Scientist: The target is profilin from Entamoeba invadens: MSWDGYTASMIGAGKGHGGIILATNGAIMSQVGLTIQQAEATTIANAIMSGNIADFQSKGLHIGGVKYTVTRADKDEGTVFGKAGAAGVSIYKGIKVILIGYFKDASVSAGQNSDAVYKLKDYMGQSGY

The starting minibinder is: MISEEILERYRPDAGPGPDPYDNIEYLAKRIRKAANDPDADPEETRETIADLLDSLEEVLAFLRQ

The two are predicted to dock like this:
Amino acid sequence: MSWDGYTASMIGAGKGHGGIILATNGAIMSQVGLTIQQAEATTIANAIMSGNIADFQSKGLHIGGVKYTVTRADKDEGTVFGKAGAAGVSIYKGIKVILIGYFKDASVSAGQNSDAVYKLKDYMGQSGY
Amino acid sequence: MISEEILERYRPDAGPGPDPYDNIEYLAKRIRKAANDPDADPEETRETIADLLDSLEEVLAFLRQ
Repeated sequence: MSWDGYTASMIGAGKGHGGIILATNGAIMSQVGLTIQQAEATTIANAIMSGNIADFQSKGLHIGGVKYTVTRADKDEGTVFGKAGAAGVSIYKGIKVILIGYFKDASVSAGQNSDAVYKLKDYMGQSGY
Repeated sequence: MISEEILERYRPDAGPGPDPYDNIEYLAKRIRKAANDPDADPEETRETIADLLDSLEEVLAFLRQ
């Protein structure tokens, strides 16, 4: 399965409007339905992998030039949730990847998006990712 | 979220943190910090606080279920 195939499975059936898969060093493996700049991806990967997310909480989380307010986080699990108005993102740390789900408006709930990303994290983790 | 979360109310993999009261405390602290930052741009402050309040309302709606 391609990287874009994993991303598509995460957002299928109305569970999201886009998604991103990063390697743990910040390399962009997939981006579907939204874009991320390499500098943004590197910043996210470094923060998630180190557990140092304070800058996200103070300066916001930037994806595709959009600032998301961090609304929930667990630095030890590498989990970060953000909102930008009706839009939001869910970030989960896998073994070798970082998964980011995106919803653009209230047609997808934050819980639906978060659950879809977690399920992909769990599935890929079974294969060592 | 609400129906699945109610049935599996203690599923730790559905979100960060141990309970919604910790999340409320976190959000309140973040709102106070954002409101009191003398160097922040006022429009960015307004947007940040709006996002935090939206999240707070979601947590409160969850608790009322």

Colleague: All structures and outcomes here are computed, not measured.

Scientist: What do the binder substitutions D13V in helix 1 and D51H and S55A in helix 3 do?

Colleague: The starting design has no reliable placement, so its contacts are unknown. The mutant comes out behind in the prediction. It can't be placed either, leaving the result unexplained.

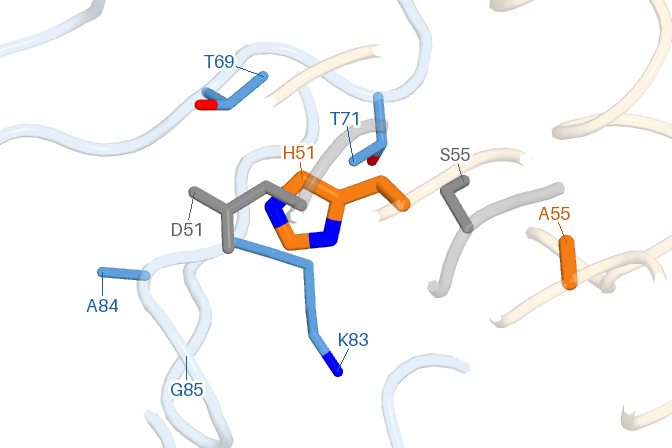
D51H and S55A near target T69, T71 and K83, with old side chains gray, new ones orange and target residues blue. In every panel, a dashed line is a polar contact in that particular model; the description keeps to bonds found in a majority of the models.

Scientist: And D13F alone?

Colleague: Predicted affinity is higher, making this the best design so far. The binder now has a defined pose, with F13 against target G111. Glycine leaves backbone exposed, which may suit a flat ring better than a carboxylate.

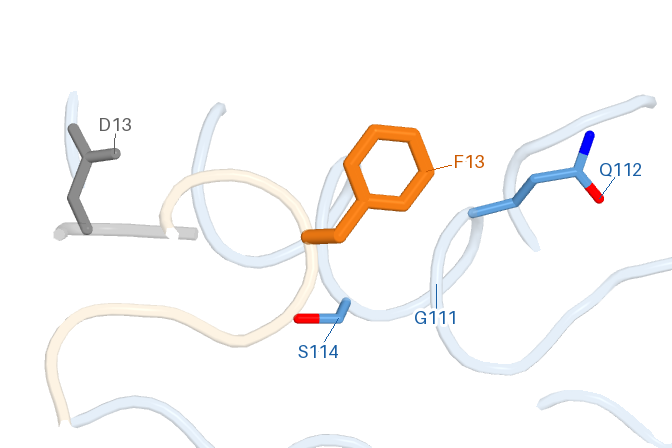
D13F near target G111, Q112 and S114, with the old binder laid onto the new pose.

Scientist: What about F13N with N23F? Besides that ring, it replaces a helix 2 asparagine resting on target R72.

Colleague: It is predicted to bind far worse, and its placement becomes uncertain. Losing the ring or crowding R72 could be responsible.

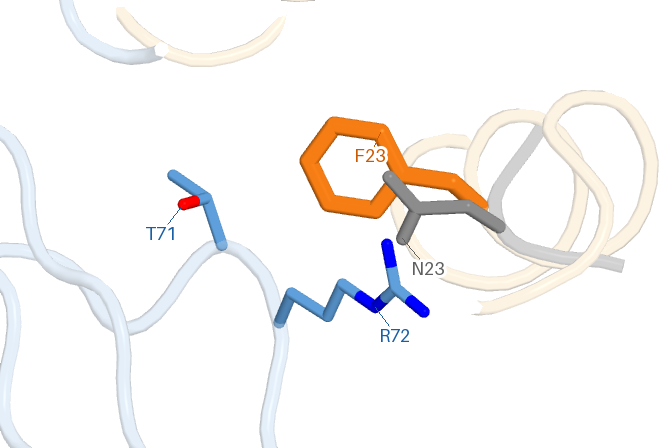
N23F near target T71 and R72, overlaid on the earlier pose.

Scientist: A14L and P18V? A14 grazes target R72, F81, Y92 and S114, while the loop's P18 makes a backbone hydrogen bond to R72.

Colleague: Predicted affinity is about the same, so neither stays. L14 finds no lasting contact, and V18 trades the bond for packing against R72. Binder P12 gains target D115 while binder N23 loses R72, so the changes may cancel.

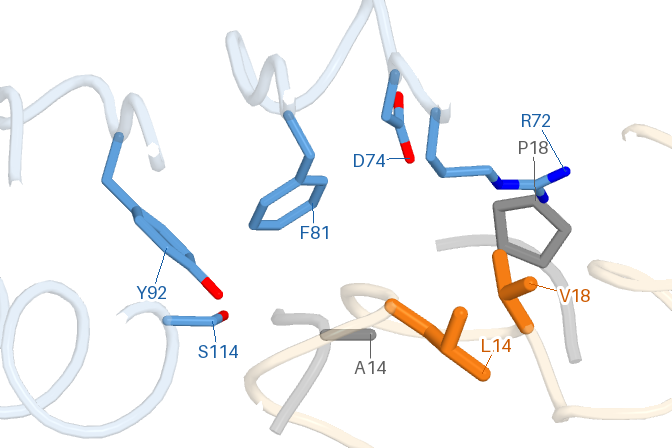
A14L and P18V near target R72, F81 and Y92.

Scientist: How about D51N? The aspartate lies against target T69 and K83, hydrogen-bonding to T69 and the G85 backbone.

Colleague: The prediction is essentially level, and D51 remains. Asparagine keeps those contacts and adds a bond to the K83 backbone, suggesting that shape and hydrogen bonding matter more here than charge.

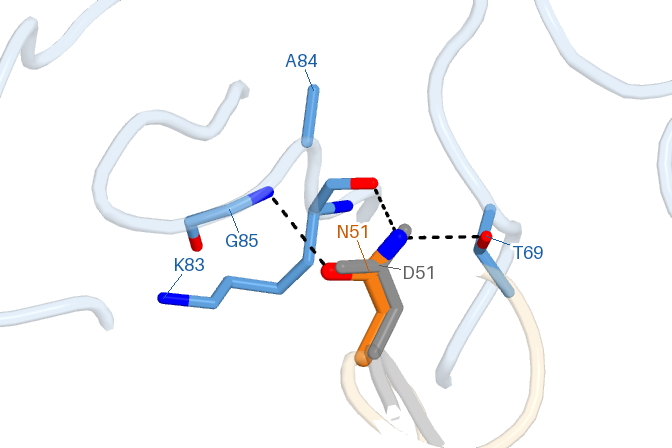
D51N near target T69, K83 and G85.

Scientist: L27F with T48Y? L27, in helix 2, sits on target T71, and T48, in helix 3, brushes target K67 and T69.

Colleague: That is a far poorer predicted binder, with no dependable pose. Either larger ring might hold the helices off the target's strand.

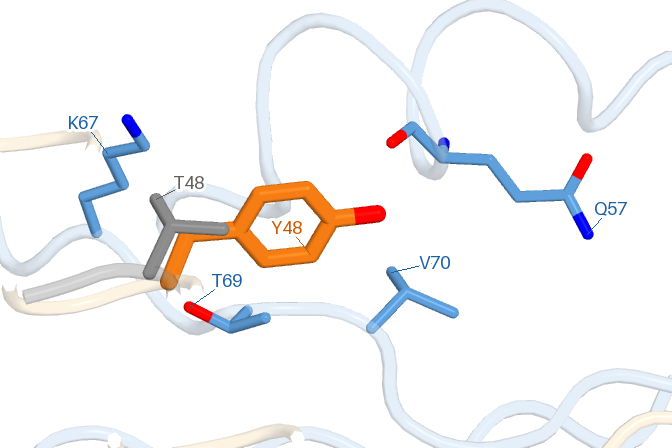
T48Y near target K67 and T69, overlaid on the earlier pose.

Scientist: R30N and E58Q? R30, in helix 2, leans on target Q57 and bonds to the Q57 and V70 backbones. E58, in helix 3, skims target A110.

Colleague: Predicted affinity is much higher, and both carry forward. N30 only grazes Q57, and Q58 has no stable contact. Binder Y26 moves its hydrogen bond from Q57 to the V70 backbone and packs there, binder P18 settles against target R72, and F13 loosens from target G111. Removing the long arginine may let its neighbours seat better, though neither substitution is tested alone.

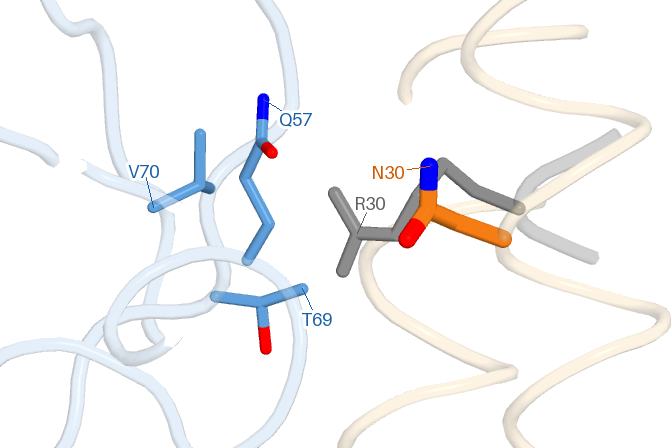
R30N near target Q57, T69 and V70.

Scientist: What of F13K, P16R and Y26F? F13 skims target G111, and the loop's P16 contacts target Y92 and Y118, its backbone bonding to Y92. Y26 covers target Q57, V70 and T71.

Colleague: The mutant falls far behind in the prediction. K13 has no steady partner, and R16 leaves the tyrosines, barely reaching target D74 and E77. F26 keeps the packing without the hydroxyl's bond to V70. Binder G15 also loses its bond to target R72, so a disturbed loop is a plausible cause.

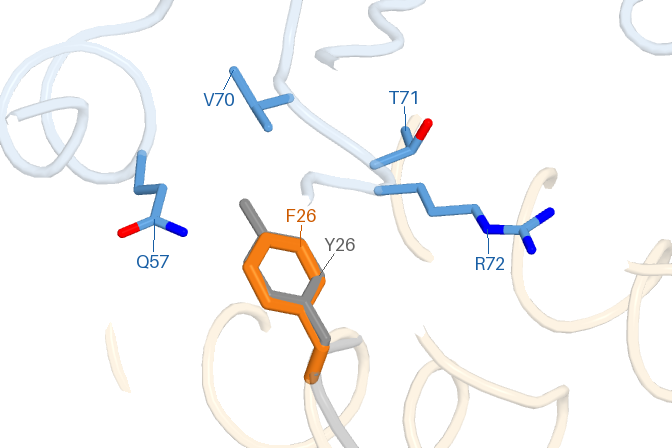
Y26F near target Q57, V70 and T71.

Scientist: And G15W, at the loop glycine whose backbone bonds to target R72?

Colleague: Predicted affinity is much lower, and no clear pose emerges. The loop probably benefits from glycine's small size or backbone freedom.

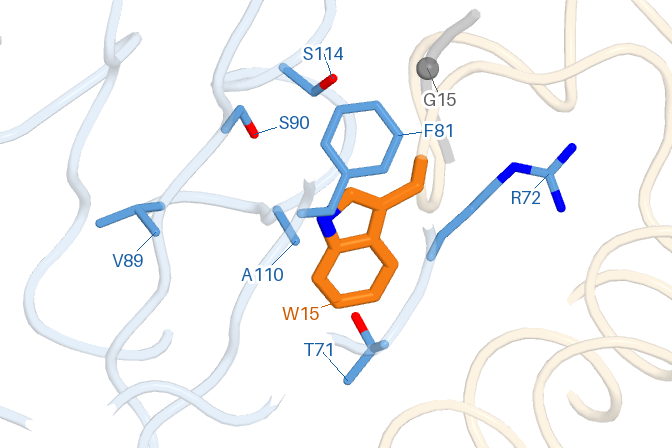
G15W near target R72, F81 and S114.

Scientist: N23R and L52K? N23 rests on target R72, and L52, in helix 3, on target T69 and T71.

Colleague: This is predicted to bind far worse and can't be placed reliably. Arginine might repel R72, or lysine might bury a charge where leucine met the threonines.

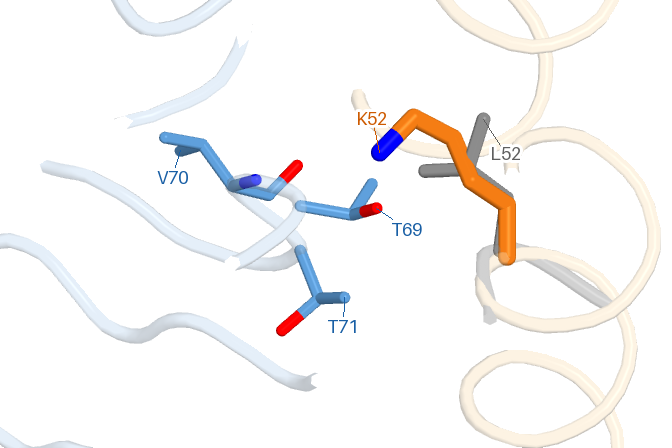
L52K near target T69, V70 and T71, overlaid on the earlier pose.

Scientist: Y10W with Y26F? Y10, in helix 1, just reaches target R72. Y26 still covers target Q57, V70 and T71 and bonds to V70.

Colleague: It comes out ahead in the prediction and becomes the best design so far. W10 packs against R72, while F26 gives up the hydrogen bond but extends onto target R72 and A73. Aromatic faces suit arginine's flat guanidinium group, so either ring may contribute.

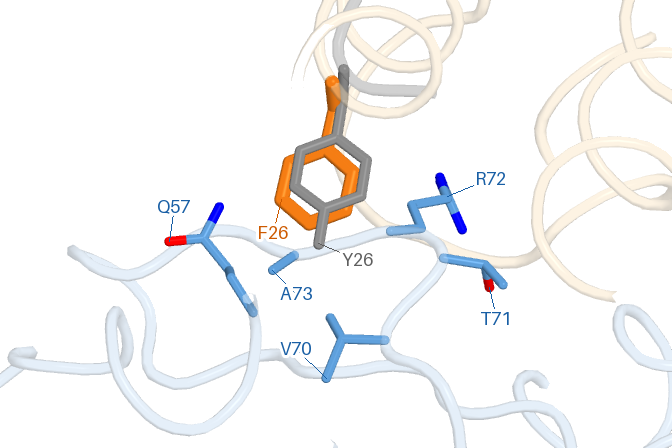
Y26F near target Q57, V70, T71, R72 and A73.

Scientist: W10Y, N23L and S55A? W10 and N23 both touch target R72, N23 bonds to the backbone of target T71, and S55 lies against T71.

Colleague: Predicted affinity is far lower, with no trustworthy pose. Leucine's side chain can't make asparagine's hydrogen bond, and the other side chains shrink, so several losses may add up.

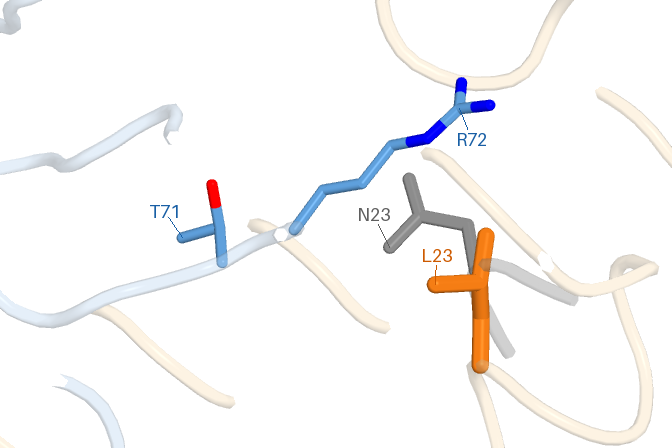
N23L near target T71 and R72.

Scientist: What about P16R alone? The proline touches target Y118, and its backbone bonds to target Y92.

Colleague: It is a much poorer predicted binder. R16 contacts both tyrosines and makes backbone bonds to Y92 and target R72, although binder G17 loses its own bond to R72. The contacts don't readily explain so large a drop.

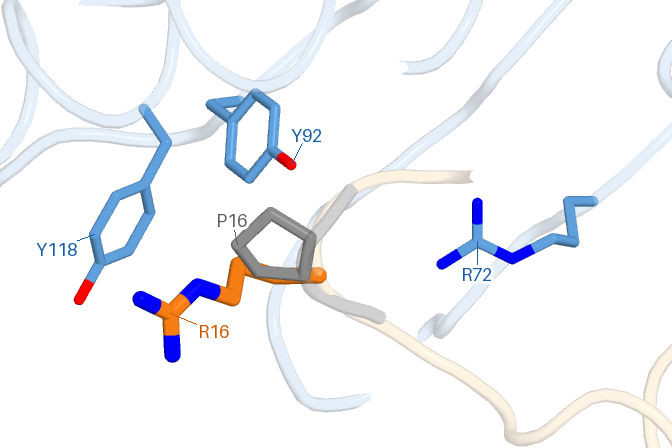
P16R near target R72, Y92 and Y118.

Scientist: W10Q, A14D and G15W? W10 lies on target R72, the A14 and G15 backbones bond to it, and A14 also bonds to target S114.

Colleague: The mutant is predicted to bind worse, and the pose shifts. Q10 disengages. D14 bonds to R72 and target Y92 but sits near target D115, a like charge. W15 meets target F81, A110 and G111 and bonds to S114, while binder P16 and G17 lose their contacts. The new packing apparently fails to compensate.

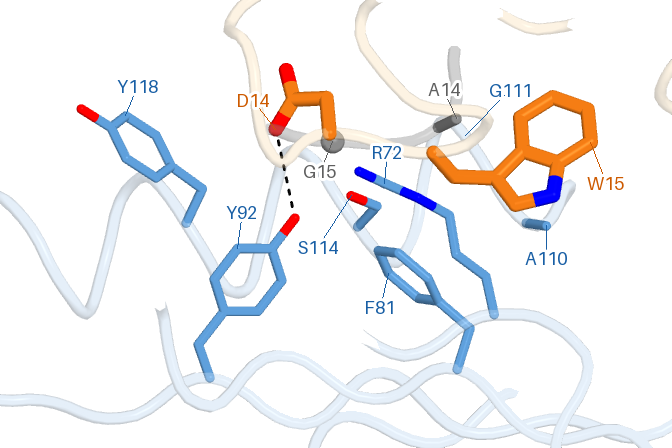
A14D and G15W near target R72, F81 and Y92, with the old binder laid onto the new pose.

Scientist: A14W, P16D and F26L? On the target, A14 bonds to R72 and S114, P16 meets Y92 and Y118, and F26 spans Q57 and V70 through A73.

Colleague: It lands far behind in the prediction. W14 spreads over target R72, F81, A110, G111 and S114, and binder F13 and N30 gain contacts. But D16 detaches, L26 misses Q57 and V70, binder G15 and G17 release R72, and binder L52 leaves T71. Those losses probably outweigh the gains.

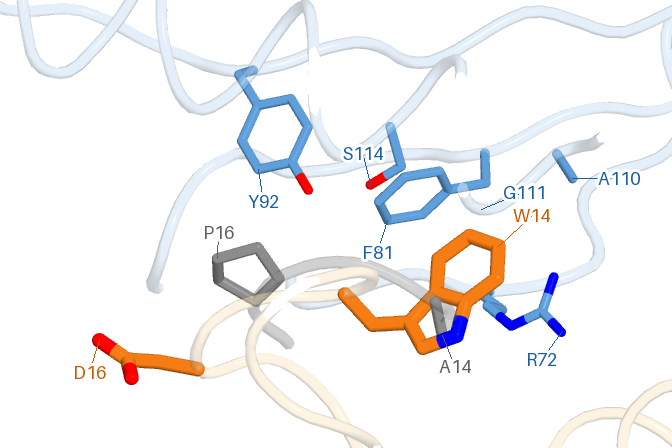
A14W and P16D near target R72, F81 and Y92, with the old binder laid onto the new pose.

Scientist: W10F, P16S and D51N? These positions contact the target at R72, at Y92 and Y118, and at T69, K83 and G85, respectively.

Colleague: Predicted affinity is much lower. F10 and N51 keep those partners, but S16 only brushes the tyrosines and target K121. Binder F13 and A14 gain packing, while G15, P18 and T48 lose contacts with target R72, A73 and K67. Since D51N was neutral earlier, losing the rigid proline or the larger ring seems the likelier cause.

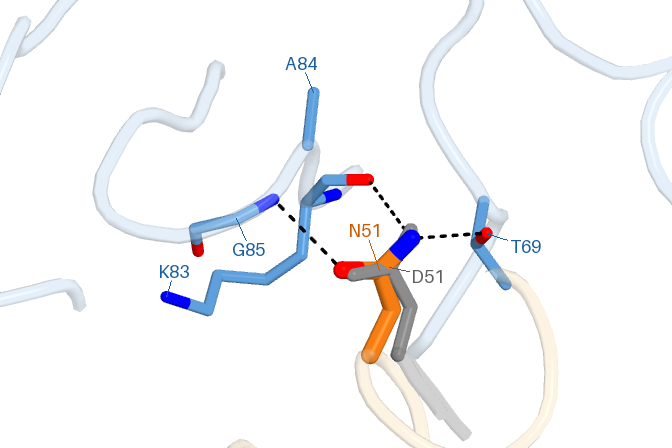
D51N near target T69, K83, A84 and G85.

Scientist: R11Y, F13K and A14F, all in helix 1? R11 grazes target Y118, F13 grazes target G111, and A14's backbone bonds to target R72 and S114.

Colleague: This is a better predicted binder, and all three stay. Y11 has no lasting contact, K13 bonds backbone to backbone with G111, and F14 keeps only the R72 bond. Binder N30 gains a bond to target Q57, while D51 loses its bond to target G85. The benefit may lie in backbone positioning, but no single substitution can be credited.

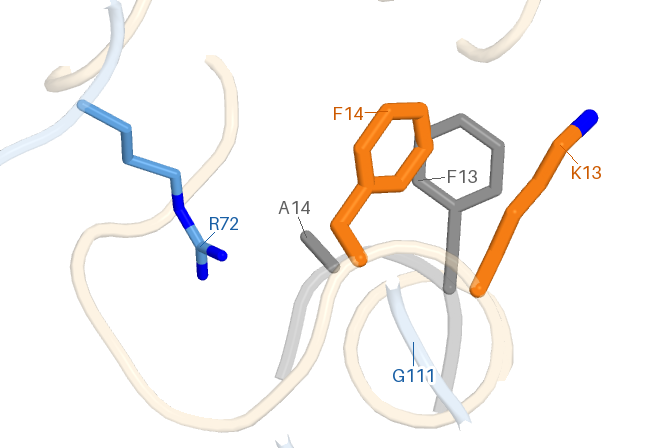
A14F and F13K near target R72 and G111.

Scientist: E4P, P12E and P16R? In helix 1, E4 has no stable contact and P12 skims target G111 and Q112. P16 rests on target Y92 and Y118, bonding to Y92.

Colleague: The mutant is predicted to bind better and is kept. P4 and E12 engage as little as their predecessors. R16 retains the backbone bond to Y92 and packing on Y118, and binder G15 gains a bond to target S114. Since P16R alone did badly, its effect seems to depend on the surrounding sequence.

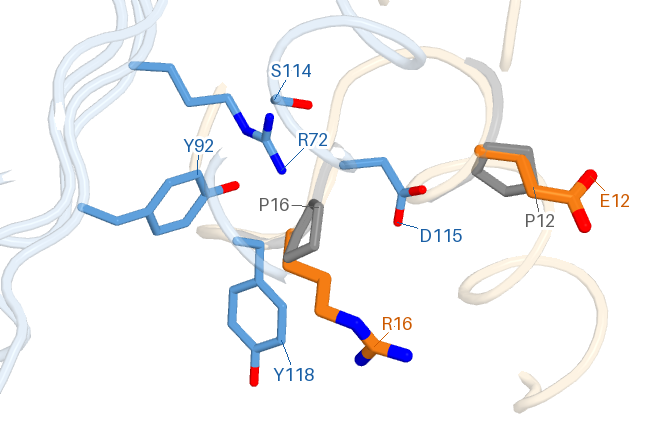
P16R and P12E near target Y92, S114 and Y118.

Scientist: Which design is best overall?

Colleague: That last one, predicted to bind far better than the start, with a confidently modelled interface. It carries E4P, Y10W, R11Y, P12E, D13K, A14F, P16R, Y26F, R30N and E58Q: MISPEILERWYEKFGRGPDPYDNIEFLAKNIRKAANDPDADPEETRETIADLLDSLEQVLAFLRQ

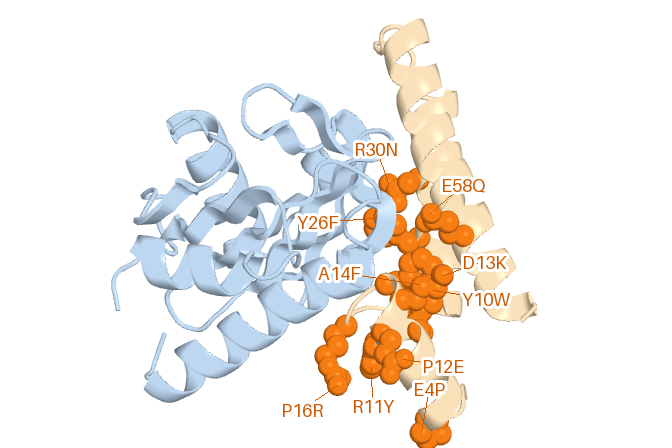
The final complex, with the target pale blue, the binder pale orange and side chains changed from the start as orange spheres.

Scientist: So what does this target want from a binder?

Colleague: The predictions favor surrounding target R72 with aromatic rings at binder positions 10 and 26, proline at 18, and an asparagine at 23 that also bonds to the target's T71 backbone. They favor backbone hydrogen bonds from binder positions 13 to 16 to target G111, R72, S114 and Y92, with glycine at 15. Position 16 covers target Y118 with proline or, in a suitable context, arginine.

Along the target's strands, the preferred designs keep binder L27 and L52 for packing and compact polar side chains at 48, 51 and 55, with aspartate or asparagine serving at 51. Asparagine at 30 is favored over arginine, at least alongside E58Q.

The predictions discourage tryptophan at 15 and extra packing bought at the cost of the loop's backbone bonds. Less certainly, because they came in combinations, they also disfavor replacing N23, rings at 27 and 48, and a charge at 52.